Client: The target is a HicA family toxin from a type II toxin-antitoxin system of Actinomycetes, possibly just one domain: MDKEMRKIAKALERQGFDVRVTKRGHISVSKNGRFVVVFAGTPSDWRSMRNALAAARRAGFTWPEKR

The starting binder is an antibody Fv: VH: QVQLQESGPGLVKPSQTLSLTCSFSGFSLTTQLNYVGWIRQPSGKGLEWLAHIQANDDNDYNPSLKSRLTISKDTSKNQVSLKITSVTAADTAVYFCARRRDGKTYFDSWGQGTLVTVSS VL: DIQMTQSTSSLSASVGDRVTITCRASQSIDGYLNWYQQKPGKAVKLLIYWADNLESGVPSRFSGSGSGTDYTLTISSLQQEDFATYFCQQRDFSIFTFGQGTKLEIK

A model of the two together, with the target as the first chain:
């Protein structure tokens, strides 16, 4: 998992999502027992990253986090 | 009321396969709300997480033991099974099953444990 | 991998004492530190989740605190039933790691 993806994964955890690392190094995300999205562990395609973030945001994920 | 109970062989000979069953009530594995995990404790030592399973079959295993572990479920019977192949004395332990909810980092309900001894 | 260290393996105390048990993570864990109580032959019991949240049905004499790498479990006035082994635990996504345990014994 690259550094940027780890930051997103940790933010998901803080916001109540269940985050698992799959056999292929992808990041599987669920909330309240329902599948949300899979992120690539090393996002080389930013359209894929943007679409995955949009799916997470529809499930209540806030990104970037405000400090 | 959530309850879990482990059952196992008690005694297993080296090189054999250890099979354990967790029977539970008060929740189900029909949705991704719940995980059942296995944790073990060698005598006088700490706890070691082994694996967990949920409604889908994308299970997680302790990486140091993954090649010897298989977790499976029978959703209709509310049972989870764990197999450990090629056992040695190092696998002698009390084995626990426990429930974790999706989104939680902790096991909120545990069985009382079952002792498995690996001996000639 | 994140390692969990309970530096004290055994602790002696008397009924009525204030007891503190410590747990250290090898790197920051964002406060997602859990505490469990284990008695021989009994189911392990969750006491504290996410550093300082008391699990339902756990007596209020138990409390947790800490952040980053350093966490504590406190029993404000030790009761006879509190003599047990205590474990800390964290999760890093698909990996669960426990401390080695601290056995609390009668002095």
């Amino acid at each position: 998992m690259d550094k940027e993806m780890r930051k997103i994964a940790k933010a998901l955890e803080r916001q109540g999502f269940d985050v698992r690392v799959t056999k292929r190094g992808h990041i599987s995300v669920s909330k309240n027992g329902r599948f949300v999205v899979v992120f690539a562990g090393t996002p080389s395609d930013w359209r894929s990253m943007r679409n995955a973030l949009a799916a997470a945001r529809r499930a209540g994920f806030t990104w970037p986090e405000k400090r | 009321q959530v309850q879990l109970q482990e059952s196992g062989p008690g005694l297993v000979k080296p090189s054999q396969t250890l099979s354990l069953t967790c029977s539970f009530s008060g929740f189900s594995l029909t949705t991704q709300l719940n995980y059942v995990g296995w944790i073990r404790q060698p005598s006088g030592k700490g706890l070691e997480w082994l694996a967990h399973i949920q409604a889908n079959d994308d299970n997680d295993y302790n990486p140091s033991l993954k090649s010897r572990l298989t977790i499976s479920k029978d959703t209709s019977k509310n049972q989870v099974s764990l197999k450990i192949t090629s056992v040695t004395a190092a696998d002698t332990a009390v084995y626990f099953c426990a429930r974790r909810r999706d989104g939680k980092t902790y096991f909120d309900s545990w069985g009382q444990g079952t002792l498995v001894t690996v001996s000639s | 991998d994140i390692q969990m260290t309970q530096s004290t393996s055994s602790l002696s105390a008397s009924v009525g004492d204030r007891v503190t048990i410590t747990c250290r993570a090898s790197q920051s864990i964002d406060g997602y530190l859990n505490w469990y109580q284990q008695k021989p032959g009994k189911a392990v019991k969750l006491l504290i989740y996410w550093a300082d949240n008391l699990e339902s049905g756990v007596p209020s004499r138990f409390s947790g605190s800490g952040s980053g790498t350093d966490y504590t479990l406190t029993i404000s006035s030790l009761q006879q039933e509190d003599f047990a082994t205590y474990f800390c635990q964290q999760r890093d996504f698909s990996i669960f790691t426990f401390g080695q345990g601290t056995k609390l014994e009668i002095k």

Where does it sit?

Consultant: Across the target's helical face from Arg6 to Arg14, the strand from Asp18 to Val21, and the loop at Asn32 and Gly33. All structures and binding outcomes here are computed, not measured. Binder residues carry HC or LC for heavy or light chain; the rest are the target's. Numbering is sequential along each chain.

Client: HC Thr105, in CDR-H3, has no steady target contact. What is the expected effect of HC T105I?

Consultant: It is expected to enhance binding, and this mutant becomes the current lead. HC Ile105 only grazes Glu13, while HC Tyr35 shifts from Arg20 to hydrogen-bond with Asp18, and LC Arg91 loses its salt bridge to Asp18. The benefit may be indirect.

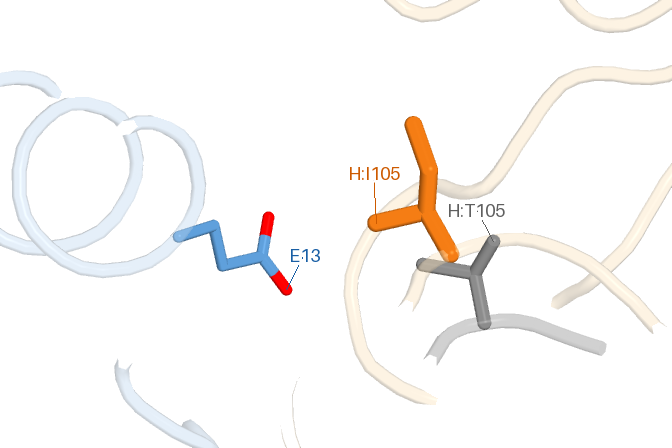
HC T105I near Glu13, with the old side chain gray, the new one orange and target residues blue. Here and below, any dashes link polar atoms that lie close in one sampled model; a bond that most other predictions lack is treated as absent in the text.

Client: LC Phe93, in CDR-L3, lies against Met1, Arg6, Ala9, Lys10, Glu13, Val19 and Val21. How does LC F93W affect recognition?

Consultant: Predicted recognition suffers. Tryptophan reaches Ile27 but gives up Lys10, Glu13 and Val19. The larger ring probably fits less well between helix and strand.

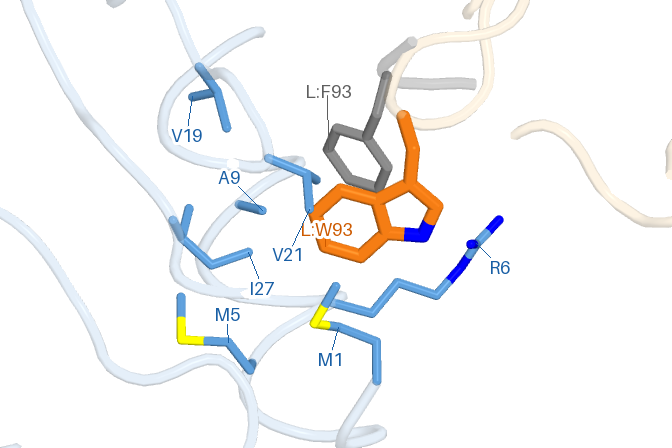
LC F93W among Met1, Arg6, Ala9, Val19, Val21 and Ile27.

Client: LC Tyr32, in CDR-L1, touches Lys10, Glu13 and Arg14 and hydrogen-bonds to the Lys10 backbone. LC Trp50, in CDR-L2, rests on Glu13 and Arg14. Gain, loss or no change from LC Y32E with LC W50Q?

Consultant: A large predicted loss, with no reliable binding arrangement. Removing both rings may leave the helix poorly covered, but neither mutation can be blamed alone.

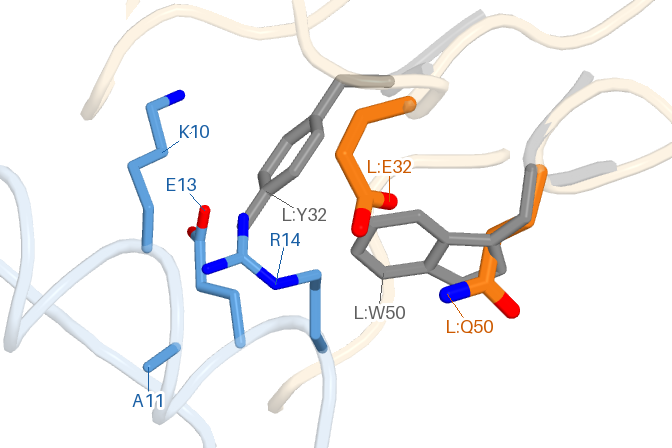
LC Y32E and LC W50Q overlaid on the lead's pose, near Lys10, Glu13 and Arg14.

Client: HC Tyr35, in CDR-H1, touches and hydrogen-bonds to Asp18, which also bonds to the backbone of HC Gly103 in CDR-H3. Is binding impaired by HC Y35N with HC G103K?

Consultant: Yes, severely in the prediction, and the antibody cannot be placed with confidence. Disruption around Asp18 is plausible, though this pair doesn't separate the two effects.

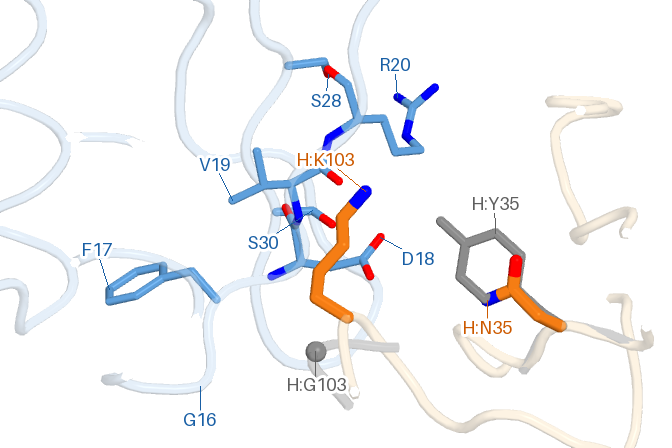
HC Y35N and HC G103K overlaid on the lead's pose, near Gly16, Asp18 and Arg20.

Client: HC Gln32, in CDR-H1, leans on Gly33. Is the HC Q32N mutant worse than the current lead?

Consultant: No, they're predicted to be comparable, so the lead stays. The shorter amide still meets Gly33, although HC Leu33 no longer does. Exact length seems unimportant here.

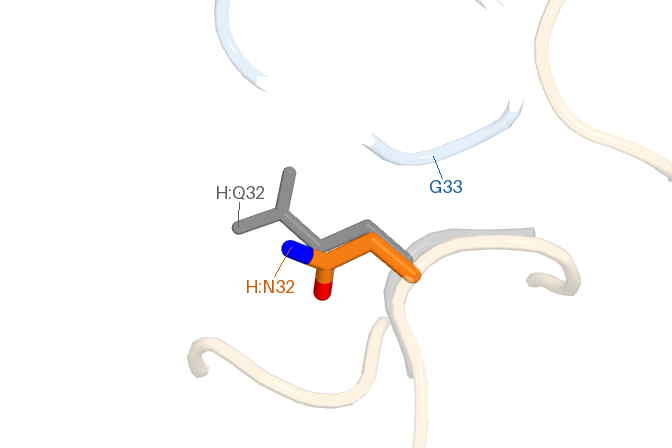
HC Q32N beside Gly33.

Client: LC Arg91, in CDR-L3, forms a salt bridge with Glu13 and a hydrogen bond to the Val19 backbone, while LC Tyr32 covers the helix. Is LC Y32D with LC R91E better, worse or the same?

Consultant: Far worse, as modelled, with no dependable pose. An acid replacing the partner of Glu13 could turn attraction into repulsion, but the tyrosine replacement may also contribute.

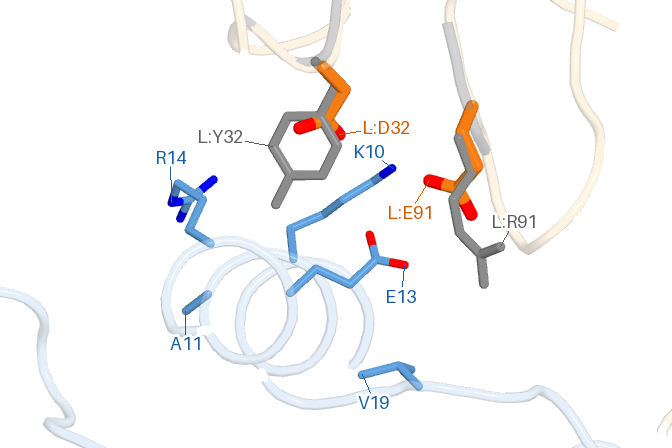
LC Y32D and LC R91E overlaid on the lead's pose, near Lys10, Glu13, Arg14 and Val19.

Client: LC Phe93 nestles against Ala9, Val19, Val21 and their neighbours. What should I expect from LC F93D?

Consultant: It is expected to diminish binding sharply. No convincing complex emerges. Aspartate probably underfills this largely nonpolar patch, and burying its charge would be costly.

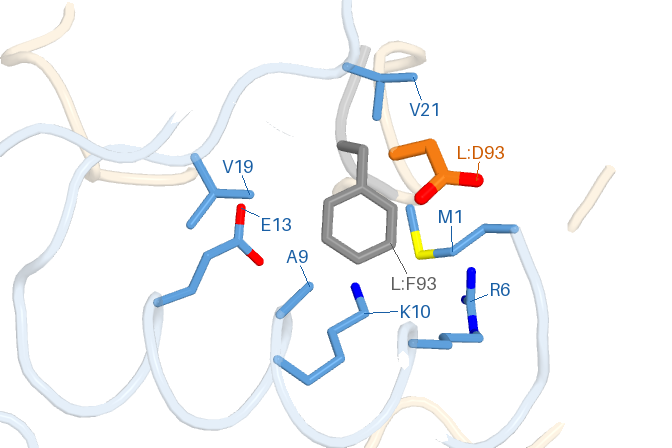
LC F93D overlaid on the lead's pose, near Met1, Ala9, Val19 and Val21.

Client: HC Asp102, in CDR-H3, touches Asp18 and Asn32 and hydrogen-bonds to the backbones of Asn32 and Gly33. What does HC D102K do to recognition?

Consultant: Predicted recognition suffers badly, leaving the pose uncertain. A positive charge near Asp18 might look attractive, but lysine is longer and its side chain cannot accept hydrogen bonds, so it likely forfeits the hold on the loop.

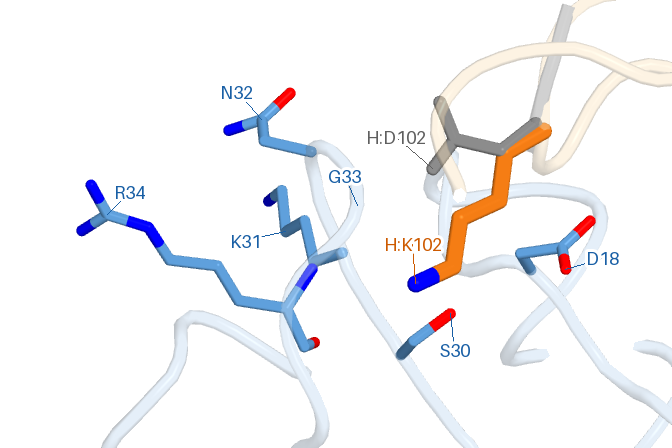
HC D102K overlaid on the lead's pose, near Asp18, Ser30, Asn32 and Gly33.

Client: HC Tyr35 offers Asp18 both packing and a hydrogen bond. Gain, loss or no change from HC Y35L alone?

Consultant: A large computed loss, without a trustworthy pose. Leucine, like asparagine earlier, lacks the ring and its far-reaching hydroxyl, suggesting that one or both matter.

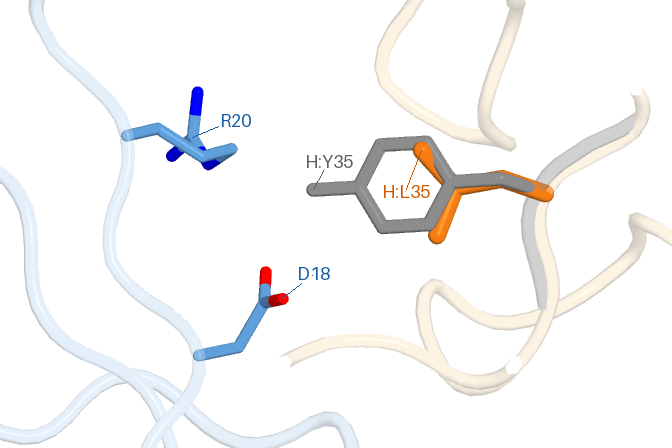
HC Y35L overlaid on the lead's pose, near Asp18 and Arg20.

Client: LC Arg91 engages Glu13 and the Val19 backbone, while LC Ser94, also in CDR-L3, just brushes Val21. Is binding impaired by LC R91K with LC S94N?

Consultant: Not at all; it's predicted to be enhanced, and both join the current lead. LC Lys91 keeps the Glu13 salt bridge, and LC Asn94 rests against Val21 and hydrogen-bonds to its backbone. That firmer hold on the strand may help, but the credit belongs to the pair.

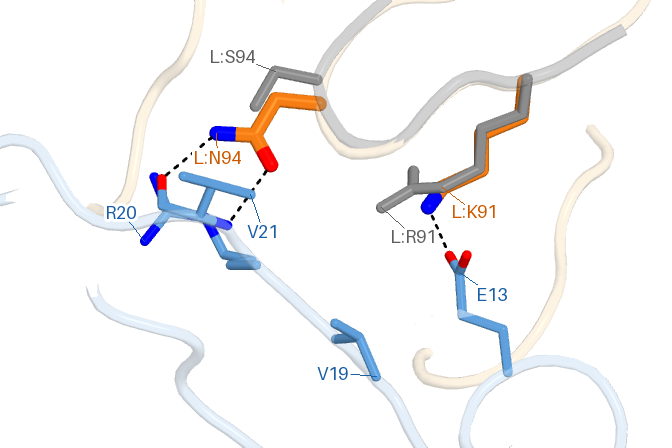
LC R91K and LC S94N with Glu13, Val19, Arg20 and Val21.

Client: LC Asp92, in CDR-L3, forms salt bridges with Arg6 and Lys10. Is the LC D92Q mutant worse than the current lead?

Consultant: No, predicted binding is comparable, and the aspartate stays. Glutamine makes no lasting contact, but LC Asp30 picks up a salt bridge to Lys10, which may compensate.

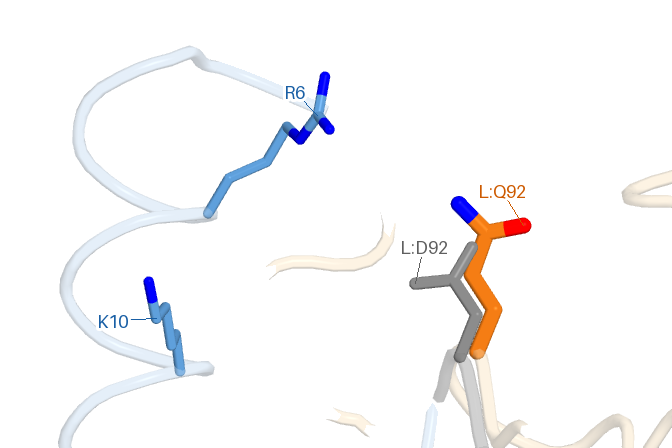
LC D92Q near Arg6 and Lys10.

Client: LC Tyr32 now touches Lys10 and Glu13, hydrogen-bonding to Glu13 and the Lys10 backbone. Is LC Y32S better, worse or the same?

Consultant: Better in the prediction, so it is carried forward. Serine touches and hydrogen-bonds to Lys10, which loses its bridge to LC Asp92. HC Ile105 settles against Glu13, and new hydrogen bonds link HC Asp102 to Ser30 and the LC Asp30 backbone to Arg14. A small neutral residue may allow closer seating. The earlier losses involving this position may therefore reflect the added acid or the accompanying mutations.

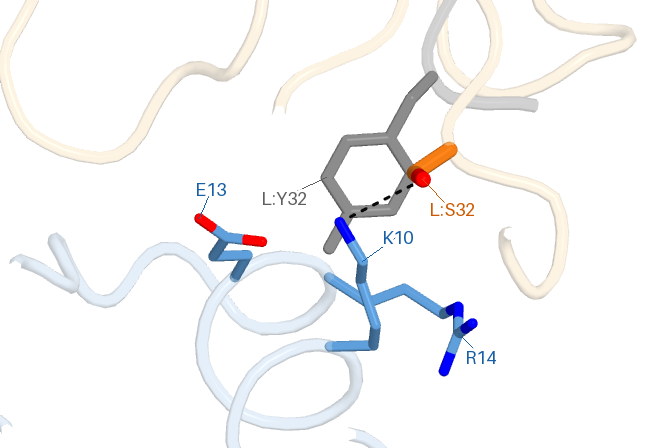
LC Y32S with Lys10, Glu13 and Arg14.

Client: HC Leu33, in CDR-H1, touches Asn32. LC Asp30, in CDR-L1, touches Lys10 and makes that backbone bond to Arg14. What is the expected effect of HC L33N with LC D30E?

Consultant: Essentially none is expected, and neither is kept. HC Asn33 meets Gly33 instead, and LC Glu30 preserves both contacts, which may explain the tolerance.

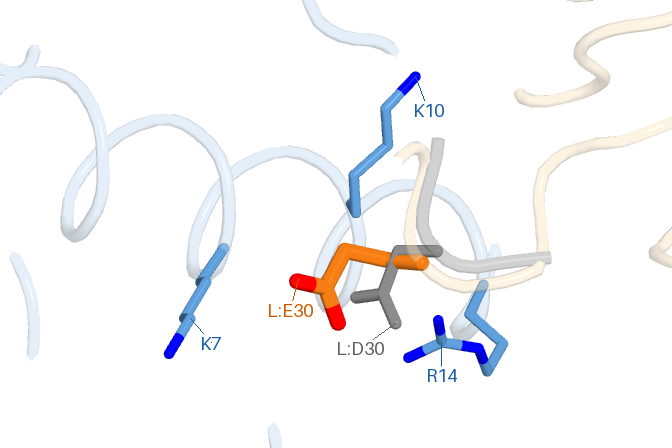
LC D30E near Lys7, Lys10 and Arg14.

Client: LC Trp50 still lies across Glu13 and Arg14. How does recognition fare with LC W50K?

Consultant: It is predicted to suffer. Lysine scarcely reaches Arg14, and LC Ser32 lets go of Lys10. Like glutamine earlier, lysine offers no broad flat face, which is probably what suits this stretch of helix.

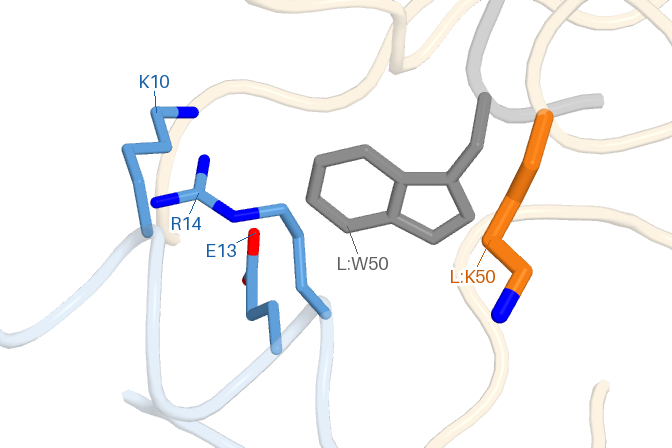
LC W50K near Lys10, Glu13 and Arg14.

Client: HC Gly103 bonds to Asp18 through its backbone. Gain, loss or no change from HC G103K alone?

Consultant: No appreciable predicted change, so glycine stays. Lysine touches Gly16 and hydrogen-bonds to Asn32, perhaps offsetting the loss of that backbone bond and of the salt bridge from HC Arg100 to Asp18. This points toward HC Y35N in the earlier double mutant, although the lead has since changed.

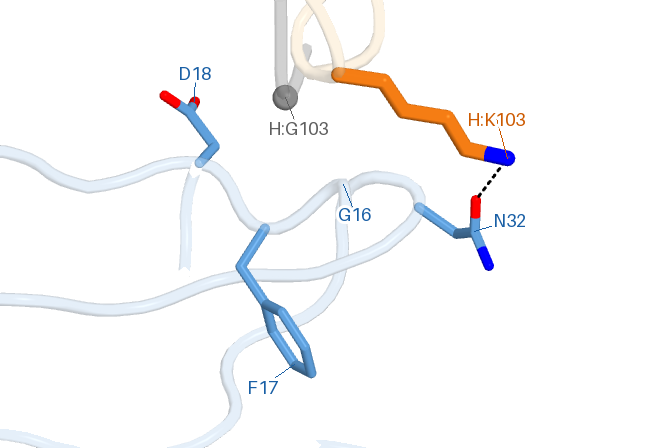
HC G103K with Gly16, Phe17, Asp18 and Asn32.

Client: Which design ranks highest overall?

Consultant: The one carrying HC T105I, LC Y32S, LC R91K and LC S94N, predicted to bind far better than the start, with a confidently modelled interface: VH: QVQLQESGPGLVKPSQTLSLTCSFSGFSLTTQLNYVGWIRQPSGKGLEWLAHIQANDDNDYNPSLKSRLTISKDTSKNQVSLKITSVTAADTAVYFCARRRDGKIYFDSWGQGTLVTVSS VL: DIQMTQSTSSLSASVGDRVTITCRASQSIDGSLNWYQQKPGKAVKLLIYWADNLESGVPSRFSGSGSGTDYTLTISSLQQEDFATYFCQQKDFNIFTFGQGTKLEIK

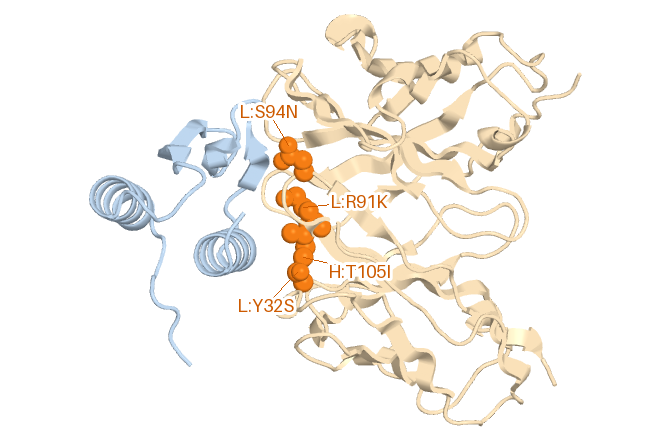
The whole final complex, target pale blue and binder pale orange, with side chains that differ from the start as orange spheres.

Client: What does this target want from a binder?

Consultant: The predictions favor three aromatics: LC Phe93 between helix and strand, LC Trp50 over Glu13 and Arg14, and HC Tyr35 bonding to Asp18. They also favor HC Asp102 against the loop backbone, isoleucine at HC 105, a small neutral serine at LC 32, and LC Lys91 together with LC Asn94 for Glu13 and Val21. HC Asp58 and HC Asp60 pair with Arg20, though no mutant tests them.

HC 32, HC 33, HC 103, LC 30 and LC 92 tolerate the replacements tried. The predictions argue against a larger ring or an acid at LC 93, lysine at HC 102 or LC 50, and losing HC Tyr35. Acids at LC 32 and LC 91 also look risky, but that evidence comes only from double mutants.